Q: The target is putative protein P2 from Acyrthosiphon pisum secondary endosymbiont phage 1.

Target sequence: MRIGIFKHLKEMNNWRKTVYKKSPIEIVQALLAQGLTQSEIEANTGIKQPSISRILTGKNKDPRISTMVALEKLYLELATNSFSTSRLNKSKAK

Starting antibody Fv, heavy (HC) and light (LC) chains each numbered sequentially: VH: QVQLQESGPGLVKPSQTLSLTCSFSGFSLSTSGAGVGWIRQPSGKGLEWLAHIFWDDRTKYNPSLKSRLTISKDTSKNQVSLKITSVTAADTAVYFCARTTGTGPGYDSWGQGTLVTVSS VL: DIQMTQSTSSLSASVGDRVTITCRASQSINGLLNWYQQKPGKAVKLLIYWADKLESGVPSRFSGSGSGTDYTLTISSLQQEDFATYFCQQTNDYPYTFGQGTKLEIK

A model of the two together, with the target as the first chain:
Amino acid sequence: MRIGIFKHLKEMNNWRKTVYKKSPIEIVQALLAQGLTQSEIEANTGIKQPSISRILTGKNKDPRISTMVALEKLYLELATNSFSTSRLNKSKAK
Amino acid sequence: QVQLQESGPGLVKPSQTLSLTCSFSGFSLSTSGAGVGWIRQPSGKGLEWLAHIFWDDRTKYNPSLKSRLTISKDTSKNQVSLKITSVTAADTAVYFCARTTGTGPGYDSWGQGTLVTVSS
Amino acid sequence: DIQMTQSTSSLSASVGDRVTITCRASQSINGLLNWYQQKPGKAVKLLIYWADKLESGVPSRFSGSGSGTDYTLTISSLQQEDFATYFCQQTNDYPYTFGQGTKLEIK
């Protein structure tokens, strides 16, 4: 996994800006396009729903680097089909 | 080119189980983010979202019908099925299947719909 | 469930007119709003996704806007082929509810 070659959050963030070119809003939108709700994003990243909503609505244009790394990691896990099905099925069990 | 087509029984008696099949081409449910949903429209009325199944076997159901609905897929046949148990006249509608992609947010390709009438 | 309300069930307009169709959500949907066009005998067509993003192949006369609970679809210069019923749909939370539809009739 390409993410595994980065040693520091700063290096990963620079690579992300150069290679992916996704804004904070676009990363959240990409996760939602995979069928996740904001509640499911929180469950898989620890990022609280109000923080996700502020990114999505443009009220937080500059989230913490750790937040962006967590969101991008989740997106890449889904895109490479490495994401655990049991984690995604929590909403049905409720 | 993406195509979806619904097939169903046309006429179903009350209390029976309605079985619908969506057959599609031009995409695969093995692709990350891909999904197929079912939407229905009673005559002269709006659209009602019923259920959705994703490439990774996640399912989502409309809670108002959840106990009556089962969605399933056969990825090798490019088919998605919906069953609705204990049907009544309120289930008379045109039934659509439609797809989502992991890069697009809405139902970007729809079938033409199939009419199901529940009548004694 | 999030209720989606299209307050106008039907409207009439002439070719060339600017047309605006509205949609209101019962709670904030964070811009996660799609617009669809339905014509008799035709497959439903996605026009706009996430409030203001134009779907590929859709004419530029269609546009969307809005935030929070209030959203609009605008057709800047109505064409004869735009006679149809238009639905909004929210994708903020399951179930992915639709508005009741607005039928656009061309004079």
């Amino acid at each position: 996994m390409r993410i595994g070659i980065f040693k520091h959050l700063k290096e990963m963030n620079n690579w992300r800006k150069t290679v992916y070119k996704k804004s904070p809003i676009e990363i959240v939108q990409a996760l939602l396009a995979q069928g996740l709700t904001q509640s499911e994003i929180e469950a898989n990243t620890g990022i609280k729903q109000p923080s996700i909503s502020r990114i999505l609505t443009g009220k937080n244009k500059d989230p913490r680097i750790s937040t962006m790394v967590a969101l991008e990691k989740l997106y890449l896990e889904l895109a490479t089909n490495s994401f655990s099905t049991s984690r995604l099925n929590k909403s049905k069990a409720k | 080119q993406v195509q979806l087509q619904e097939s169903g029984p046309g006429l179903v008696k009350p209390s029976q189980t309605l079985s619908l099949t969506c057959s599609f081409s031009g995409f695969s449910l093995s692709t990350s983010g891909a999904g197929v949903g079912w939407i229905r429209q009673p005559s002269g009325k709006g659209l009602e979202w019923l259920a959705h199944i994703f490439w990774d076997d996640r399912t989502k159901y409309n809670p108002s019908l959840k106990s009556r609905l089962t969605i399933s897929k056969d990825t090798s046949k490019n088919q998605v099925s919906l069953k609705i148990t204990s049907v009544t006249a309120a289930d008379t509608a045109v039934y659509f299947c439609a797809r989502t992609t992991g890069t697009g947010p809405g139902y970007d390709s729809w079938g033409q719909g199939t009419l199901v009438t529940v009548s004694s | 469930d999030i209720q989606m309300t299209q307050s106008t069930s039907s409207l009439s307009a002439s070719v060339g007119d600017r047309v605006t169709i509205t949609c209101r959500a019962s709670q904030s949907i964070n811009g996660l709003l799609n617009w669809y066009q339905q014509k008799p005998g035709k497959a439903v067509k996605l026009l706009i996704y996430w409030a203001d993003k134009l779907e590929s192949g859709v004419p530029s006369r269609f546009s969307g806007s809005g935030s929070g609970t209030d959203y609009t679809l605008t057709i800047s210069s109505l064409q004869q082929e735009d006679f149809a019923t238009y639905f909004c749909q929210q994708t903020n939370d399951y179930p992915y509810t639709f508005g009741q539809g607005t039928k656009l009739e061309i004079k």

A: All structures and binding effects here, however believable, are computed, not measured.

Q: The first candidate is HC S32W+K60H. In CDR-H1, HC Ser32 hydrogen-bonds to target Leu78's backbone; in CDR-H2, HC Lys60 salt-bridges target Glu40. What happens?

A: Predicted affinity decreases. The tryptophan adds a hydrogen bond to target Gln34, but the shorter, mostly neutral histidine loses the salt bridge, which may outweigh it.

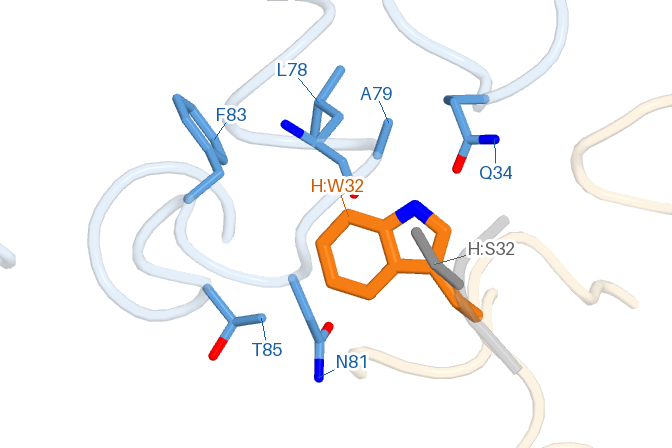
HC S32W (old side chain gray, new orange) with target Gln34, Leu78 and Asn81 (blue). These views use one predicted model apiece and draw its polar contacts as dashes; the text follows the consensus of the predictions, so the two can differ.

Q: And HC F54L+D56Y with LC N30W? The CDR-H2 phenylalanine rests on target Gly35, and the aspartate grazes target Thr85 and Leu88. LC Asn30, in CDR-L1, hydrogen-bonds to target Ser53.

A: It scores far below the start, with no reliable binding arrangement to explain why.

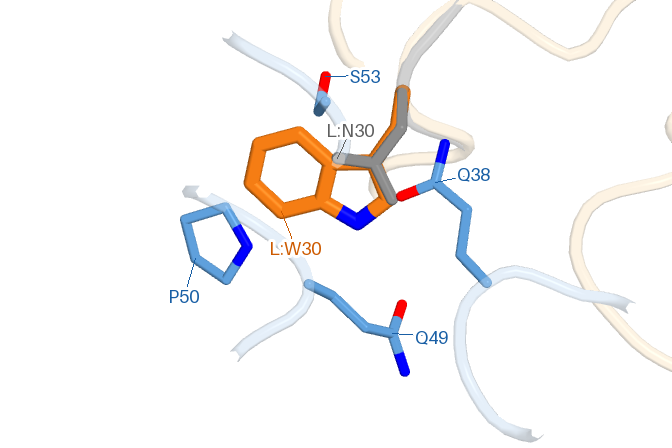
LC N30W with target Gln38 and Ser53, the old binder overlaid on the new pose.

Q: What about LC N30D alone, at that same contact?

A: Predicted affinity increases greatly, making this the running best. Aspartate keeps the bond to target Ser53 and adds one to target Gln38. Its two acceptor oxygens probably suit these neighboring donors.

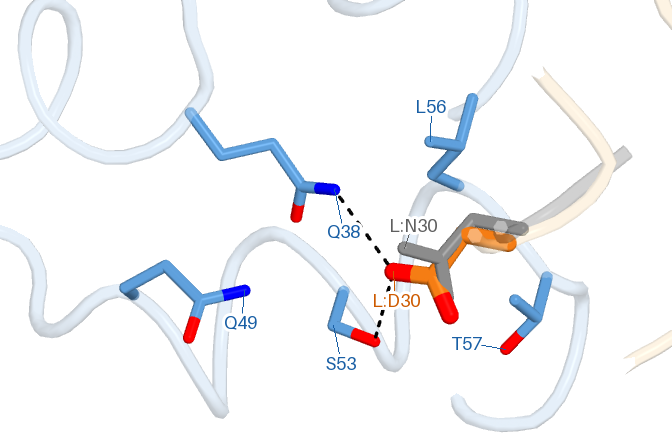
LC N30D with target Gln38, Ser53 and Thr57.

Q: How does HC K60R fare? The lysine pairs with target Glu40 but sits near positively charged target Lys92.

A: It scores level with the running best and is dropped. Arginine preserves the salt bridge and reaches target Leu88's backbone, but CDR-H1 loses bonds to target Gln34, perhaps cancelling the gain.

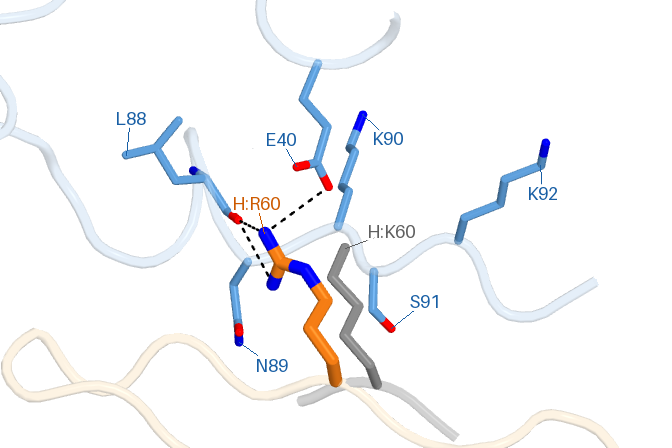
HC K60R with target Glu40, Leu88 and Lys92.

Q: And HC S32F+K60R? The serine currently bonds to target Gln34 and Leu78.

A: Predicted affinity is about unchanged, so neither stays. Phenylalanine lies against target Gln34, Tyr75, Leu78 and Ala79, apparently trading hydrogen bonds for hydrophobic packing.

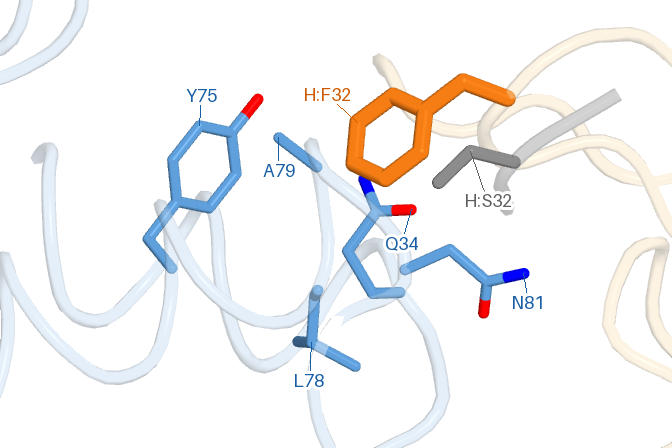
HC S32F with target Gln34, Tyr75, Leu78 and Ala79.

Q: What does HC R58Y do? This CDR-H2 arginine bonds to target Gln34's backbone and touches target Leu88.

A: It is predicted to destabilize the complex. The antibody docks differently, with tyrosine against target Tyr20, Lys21, Lys22 and Glu26, suggesting that arginine helps anchor the original pose.

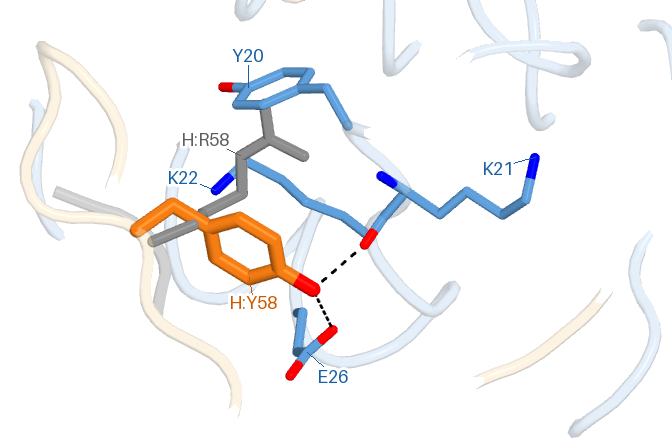
HC R58Y with target Tyr20, Lys21 and Glu26, the old binder overlaid on the new pose.

Q: What of HC S32F+K60R+G104S? The CDR-H3 glycine brushes target Ala33.

A: This scores slightly above the running best and replaces it. HC Gly102 gains a backbone bond to target Gln34. The new serine, the only addition to the earlier pair, makes no lasting contact, so it may act through loop shape.

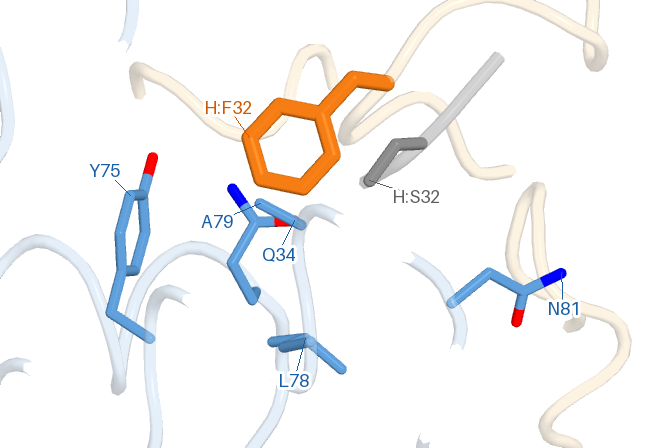
HC S32F with target Gln34, Tyr75 and Leu78.

Q: And HC F32S+T101S with LC D30N? The phenylalanine covers the target Leu78 patch, the CDR-H3 threonine has no stable contact, and the aspartate links target Gln38 and Ser53.

A: Predicted affinity decreases sharply. Most of that packing disappears, along with the bond to target Gln38. Given the earlier single mutation, losing aspartate probably matters most.

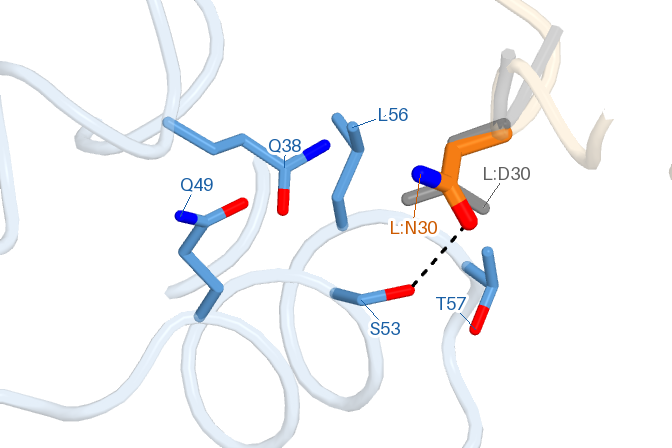
LC D30N with target Gln38 and Ser53.

Q: How about HC T103E with LC Y96R? The CDR-H3 threonine lacks a steady partner, and the CDR-L3 tyrosine skims target Gly35.

A: The candidate is about as likely to bind, by the model, and is set aside. Glutamate only grazes target Ala33, and arginine target Leu32, Gly35 and Thr37; neither finds an opposite charge.

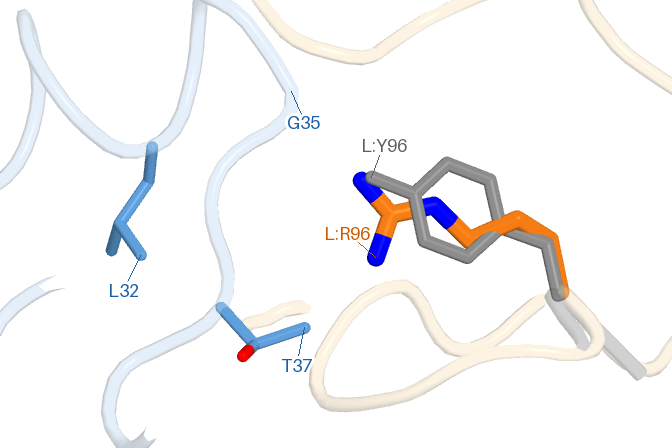
LC Y96R with target Leu32, Gly35 and Thr37.

Q: And LC G31L, at a CDR-L1 glycine with no lasting contact?

A: Predicted affinity holds steady, so glycine stays. The pose shifts and leucine just reaches target Leu56 and Thr57, probably burying little surface.

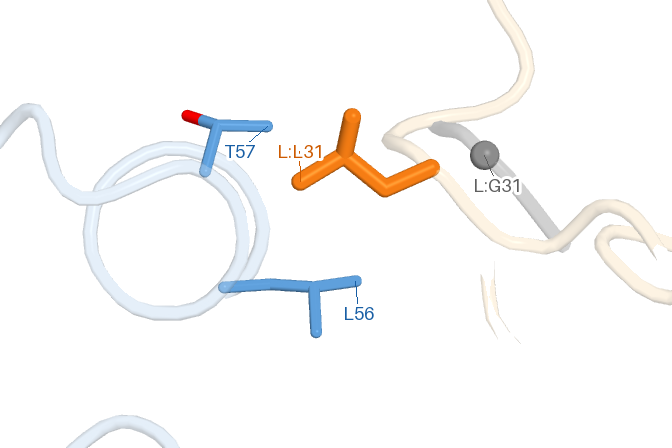
LC G31L with target Leu56 and Thr57.

Q: What if LC G31L+Y96R come with HC G106A, at a CDR-H3 glycine that also lacks contacts?

A: Together they are predicted to stabilize the complex slightly, and all are kept. HC Arg60 gains a bond to target Gly35's backbone, and LC Trp50 meets target Leu32. The new side chains touch the target lightly at most, so the benefit may be indirect.

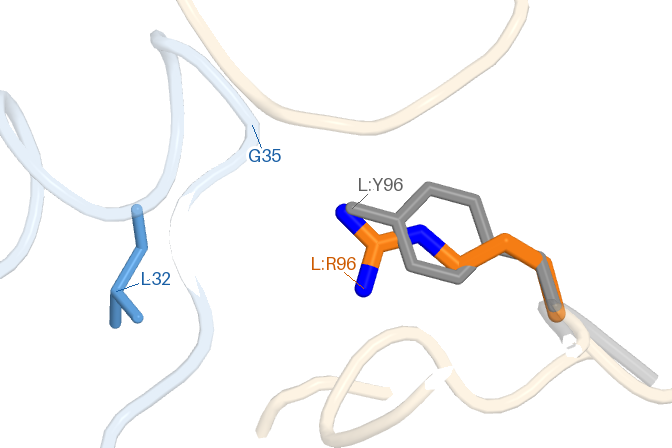
LC Y96R with target Leu32 and Gly35.

Q: What about HC R58Y with LC Y94E? The arginine holds target Gln34's backbone; the CDR-L3 tyrosine bonds to target Gly35's backbone and leans on target Thr37.

A: This is far less likely to bind, by the model. The new tyrosine bonds to target Glu40 instead, and glutamate finds no stable partner. Giving up both backbone bonds is the likely cost.

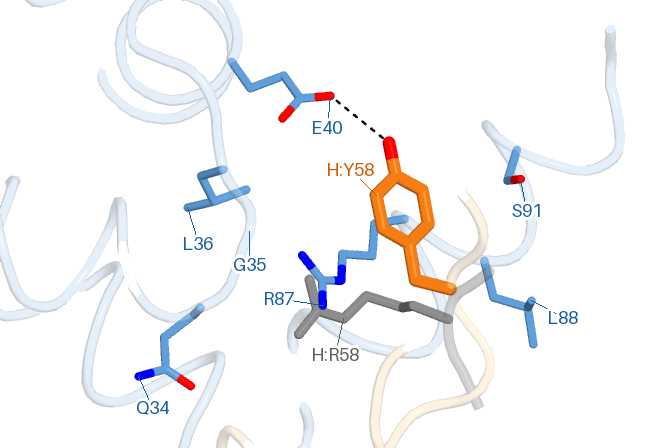
HC R58Y with target Gln34, Glu40 and Arg87.

Q: And HC F32V with LC L32M? The phenylalanine covers its usual patch, and the CDR-L1 leucine meets target Leu32 and Leu56.

A: It ties with the running best and is not kept. Valine retains only target Ala79, while methionine keeps both leucines. New HC contacts with the target's tail may compensate.

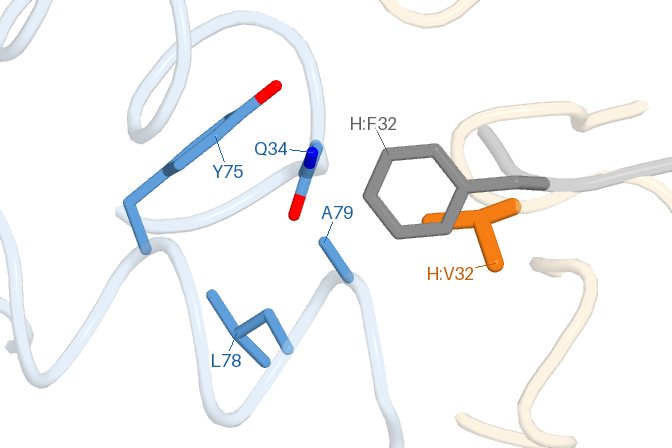
HC F32V with target Tyr75, Leu78 and Ala79.

Q: How does HC W55Q+R60L with LC L32V compare? The CDR-H2 tryptophan brushes target Gln34 and Leu78, the arginine holds target Gly35 and Glu40, and the leucine meets those two target leucines.

A: Predicted affinity hardly moves, and none carries forward. The salt bridge goes and valine makes lighter contact, perhaps offset by glutamine bonding to target Asn81 and HC Leu60 resting on target Lys92.

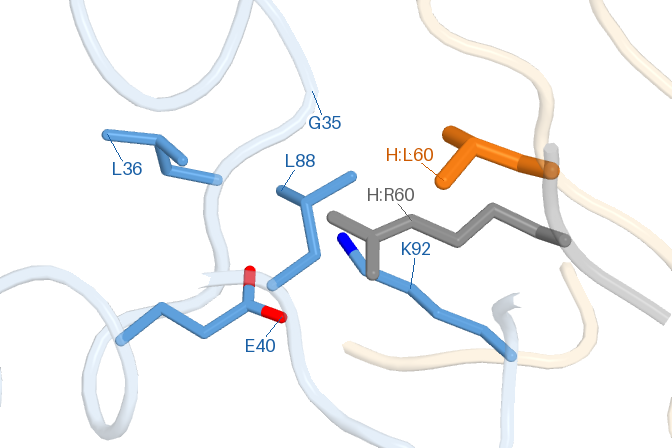
HC R60L with target Gly35, Glu40 and Lys92.

Q: What of LC D30L+N92H+P95W? The aspartate and the CDR-L3 asparagine both bond to target Gln38; the proline has no regular contact.

A: It scores far below the running best. No dependable pose emerges, so the cause is uncertain: lost polar bonds and a distorted loop are both plausible.

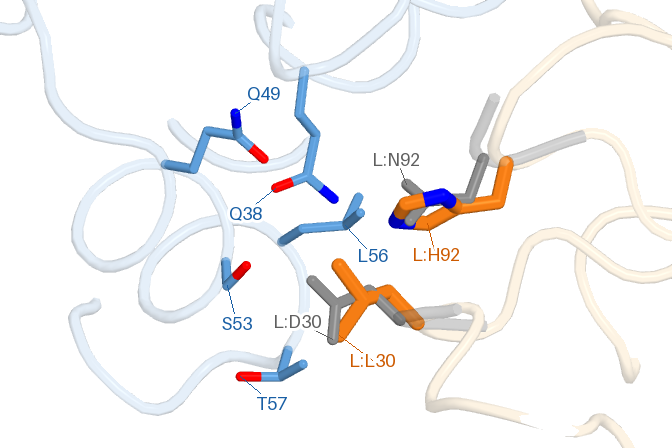
LC D30L+N92H with target Gln38 and Ser53.

Q: And HC G33T+R60M with LC Y94E? The CDR-H1 glycine grazes target Gln34, the arginine pairs with target Glu40, and both arginine and tyrosine bond to target Gly35.

A: Predicted affinity decreases. Threonine adds little, methionine loses arginine's bonds, and glutamate turns to salt-bridge target Lys90. That apparently cannot replace the grip around target Gly35.

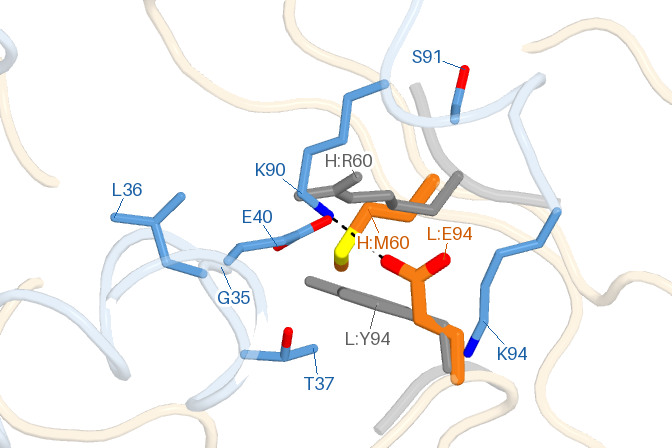
HC R60M and LC Y94E with target Gly35, Glu40 and Lys90.

Q: What about HC T103E with LC L32V? The threonine now skims target Ala33, and the leucine still meets target Leu32 and Leu56.

A: The pair scores slightly above the running best and is kept. Both new residues touch those partners only lightly, and HC Trp55 gains contact with target Ser82. The contacts do not clearly explain the gain.

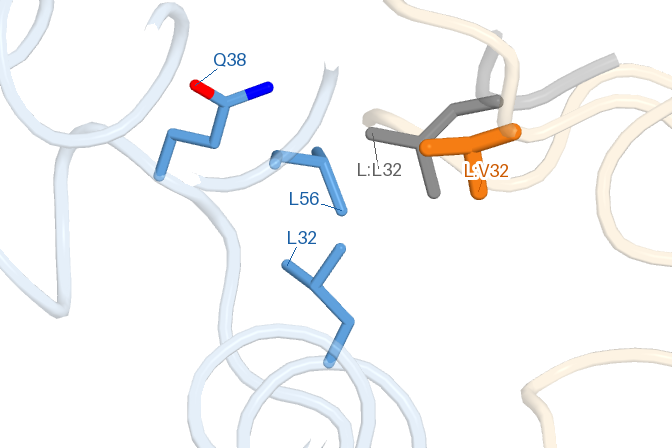
LC L32V with target Leu32 and Leu56.

Q: Which design is best overall?

A: That last candidate, whose predicted affinity is far above the start's. It carries HC S32F+K60R+T103E+G104S+G106A and LC N30D+G31L+L32V+Y96R.

Final sequence: VH: QVQLQESGPGLVKPSQTLSLTCSFSGFSLSTFGAGVGWIRQPSGKGLEWLAHIFWDDRTRYNPSLKSRLTISKDTSKNQVSLKITSVTAADTAVYFCARTTGESPAYDSWGQGTLVTVSS VL: DIQMTQSTSSLSASVGDRVTITCRASQSIDLVLNWYQQKPGKAVKLLIYWADKLESGVPSRFSGSGSGTDYTLTISSLQQEDFATYFCQQTNDYPRTFGQGTKLEIK

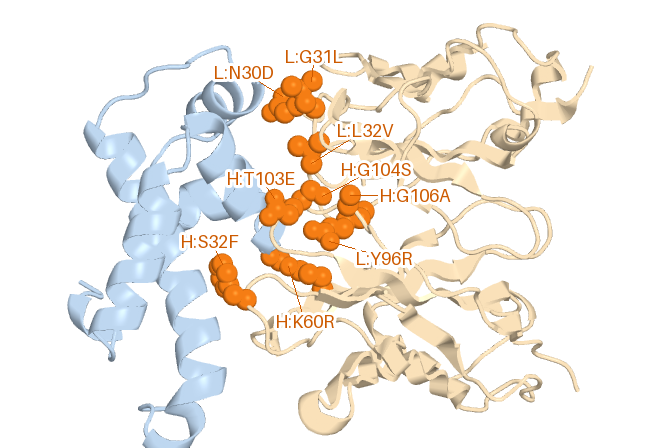
The final complex, target pale blue and binder pale orange, with mutated side chains as orange spheres.

Q: What does this target want from a binder?

A: Most clearly, the predictions favor a small hydrogen-bond acceptor, LC Asp30, between target Gln38 and Ser53, with LC Asn92 alongside. They also favor donors that reach the backbone of target Gln34 and Gly35: HC Arg58 and LC Tyr94.

HC Arg60 offers target Glu40 a positive charge, and HC Phe32 covers the patch around target Leu78, though both can be replaced in some combinations without predicted loss. LC position 32 accepts several hydrophobic side chains.

The predictions disfavor tyrosine at HC 58, and combinations placing glutamate at LC 94 or bulky hydrophobic residues at LC 30. Extra contacts with the target's tail bring no consistent predicted gain.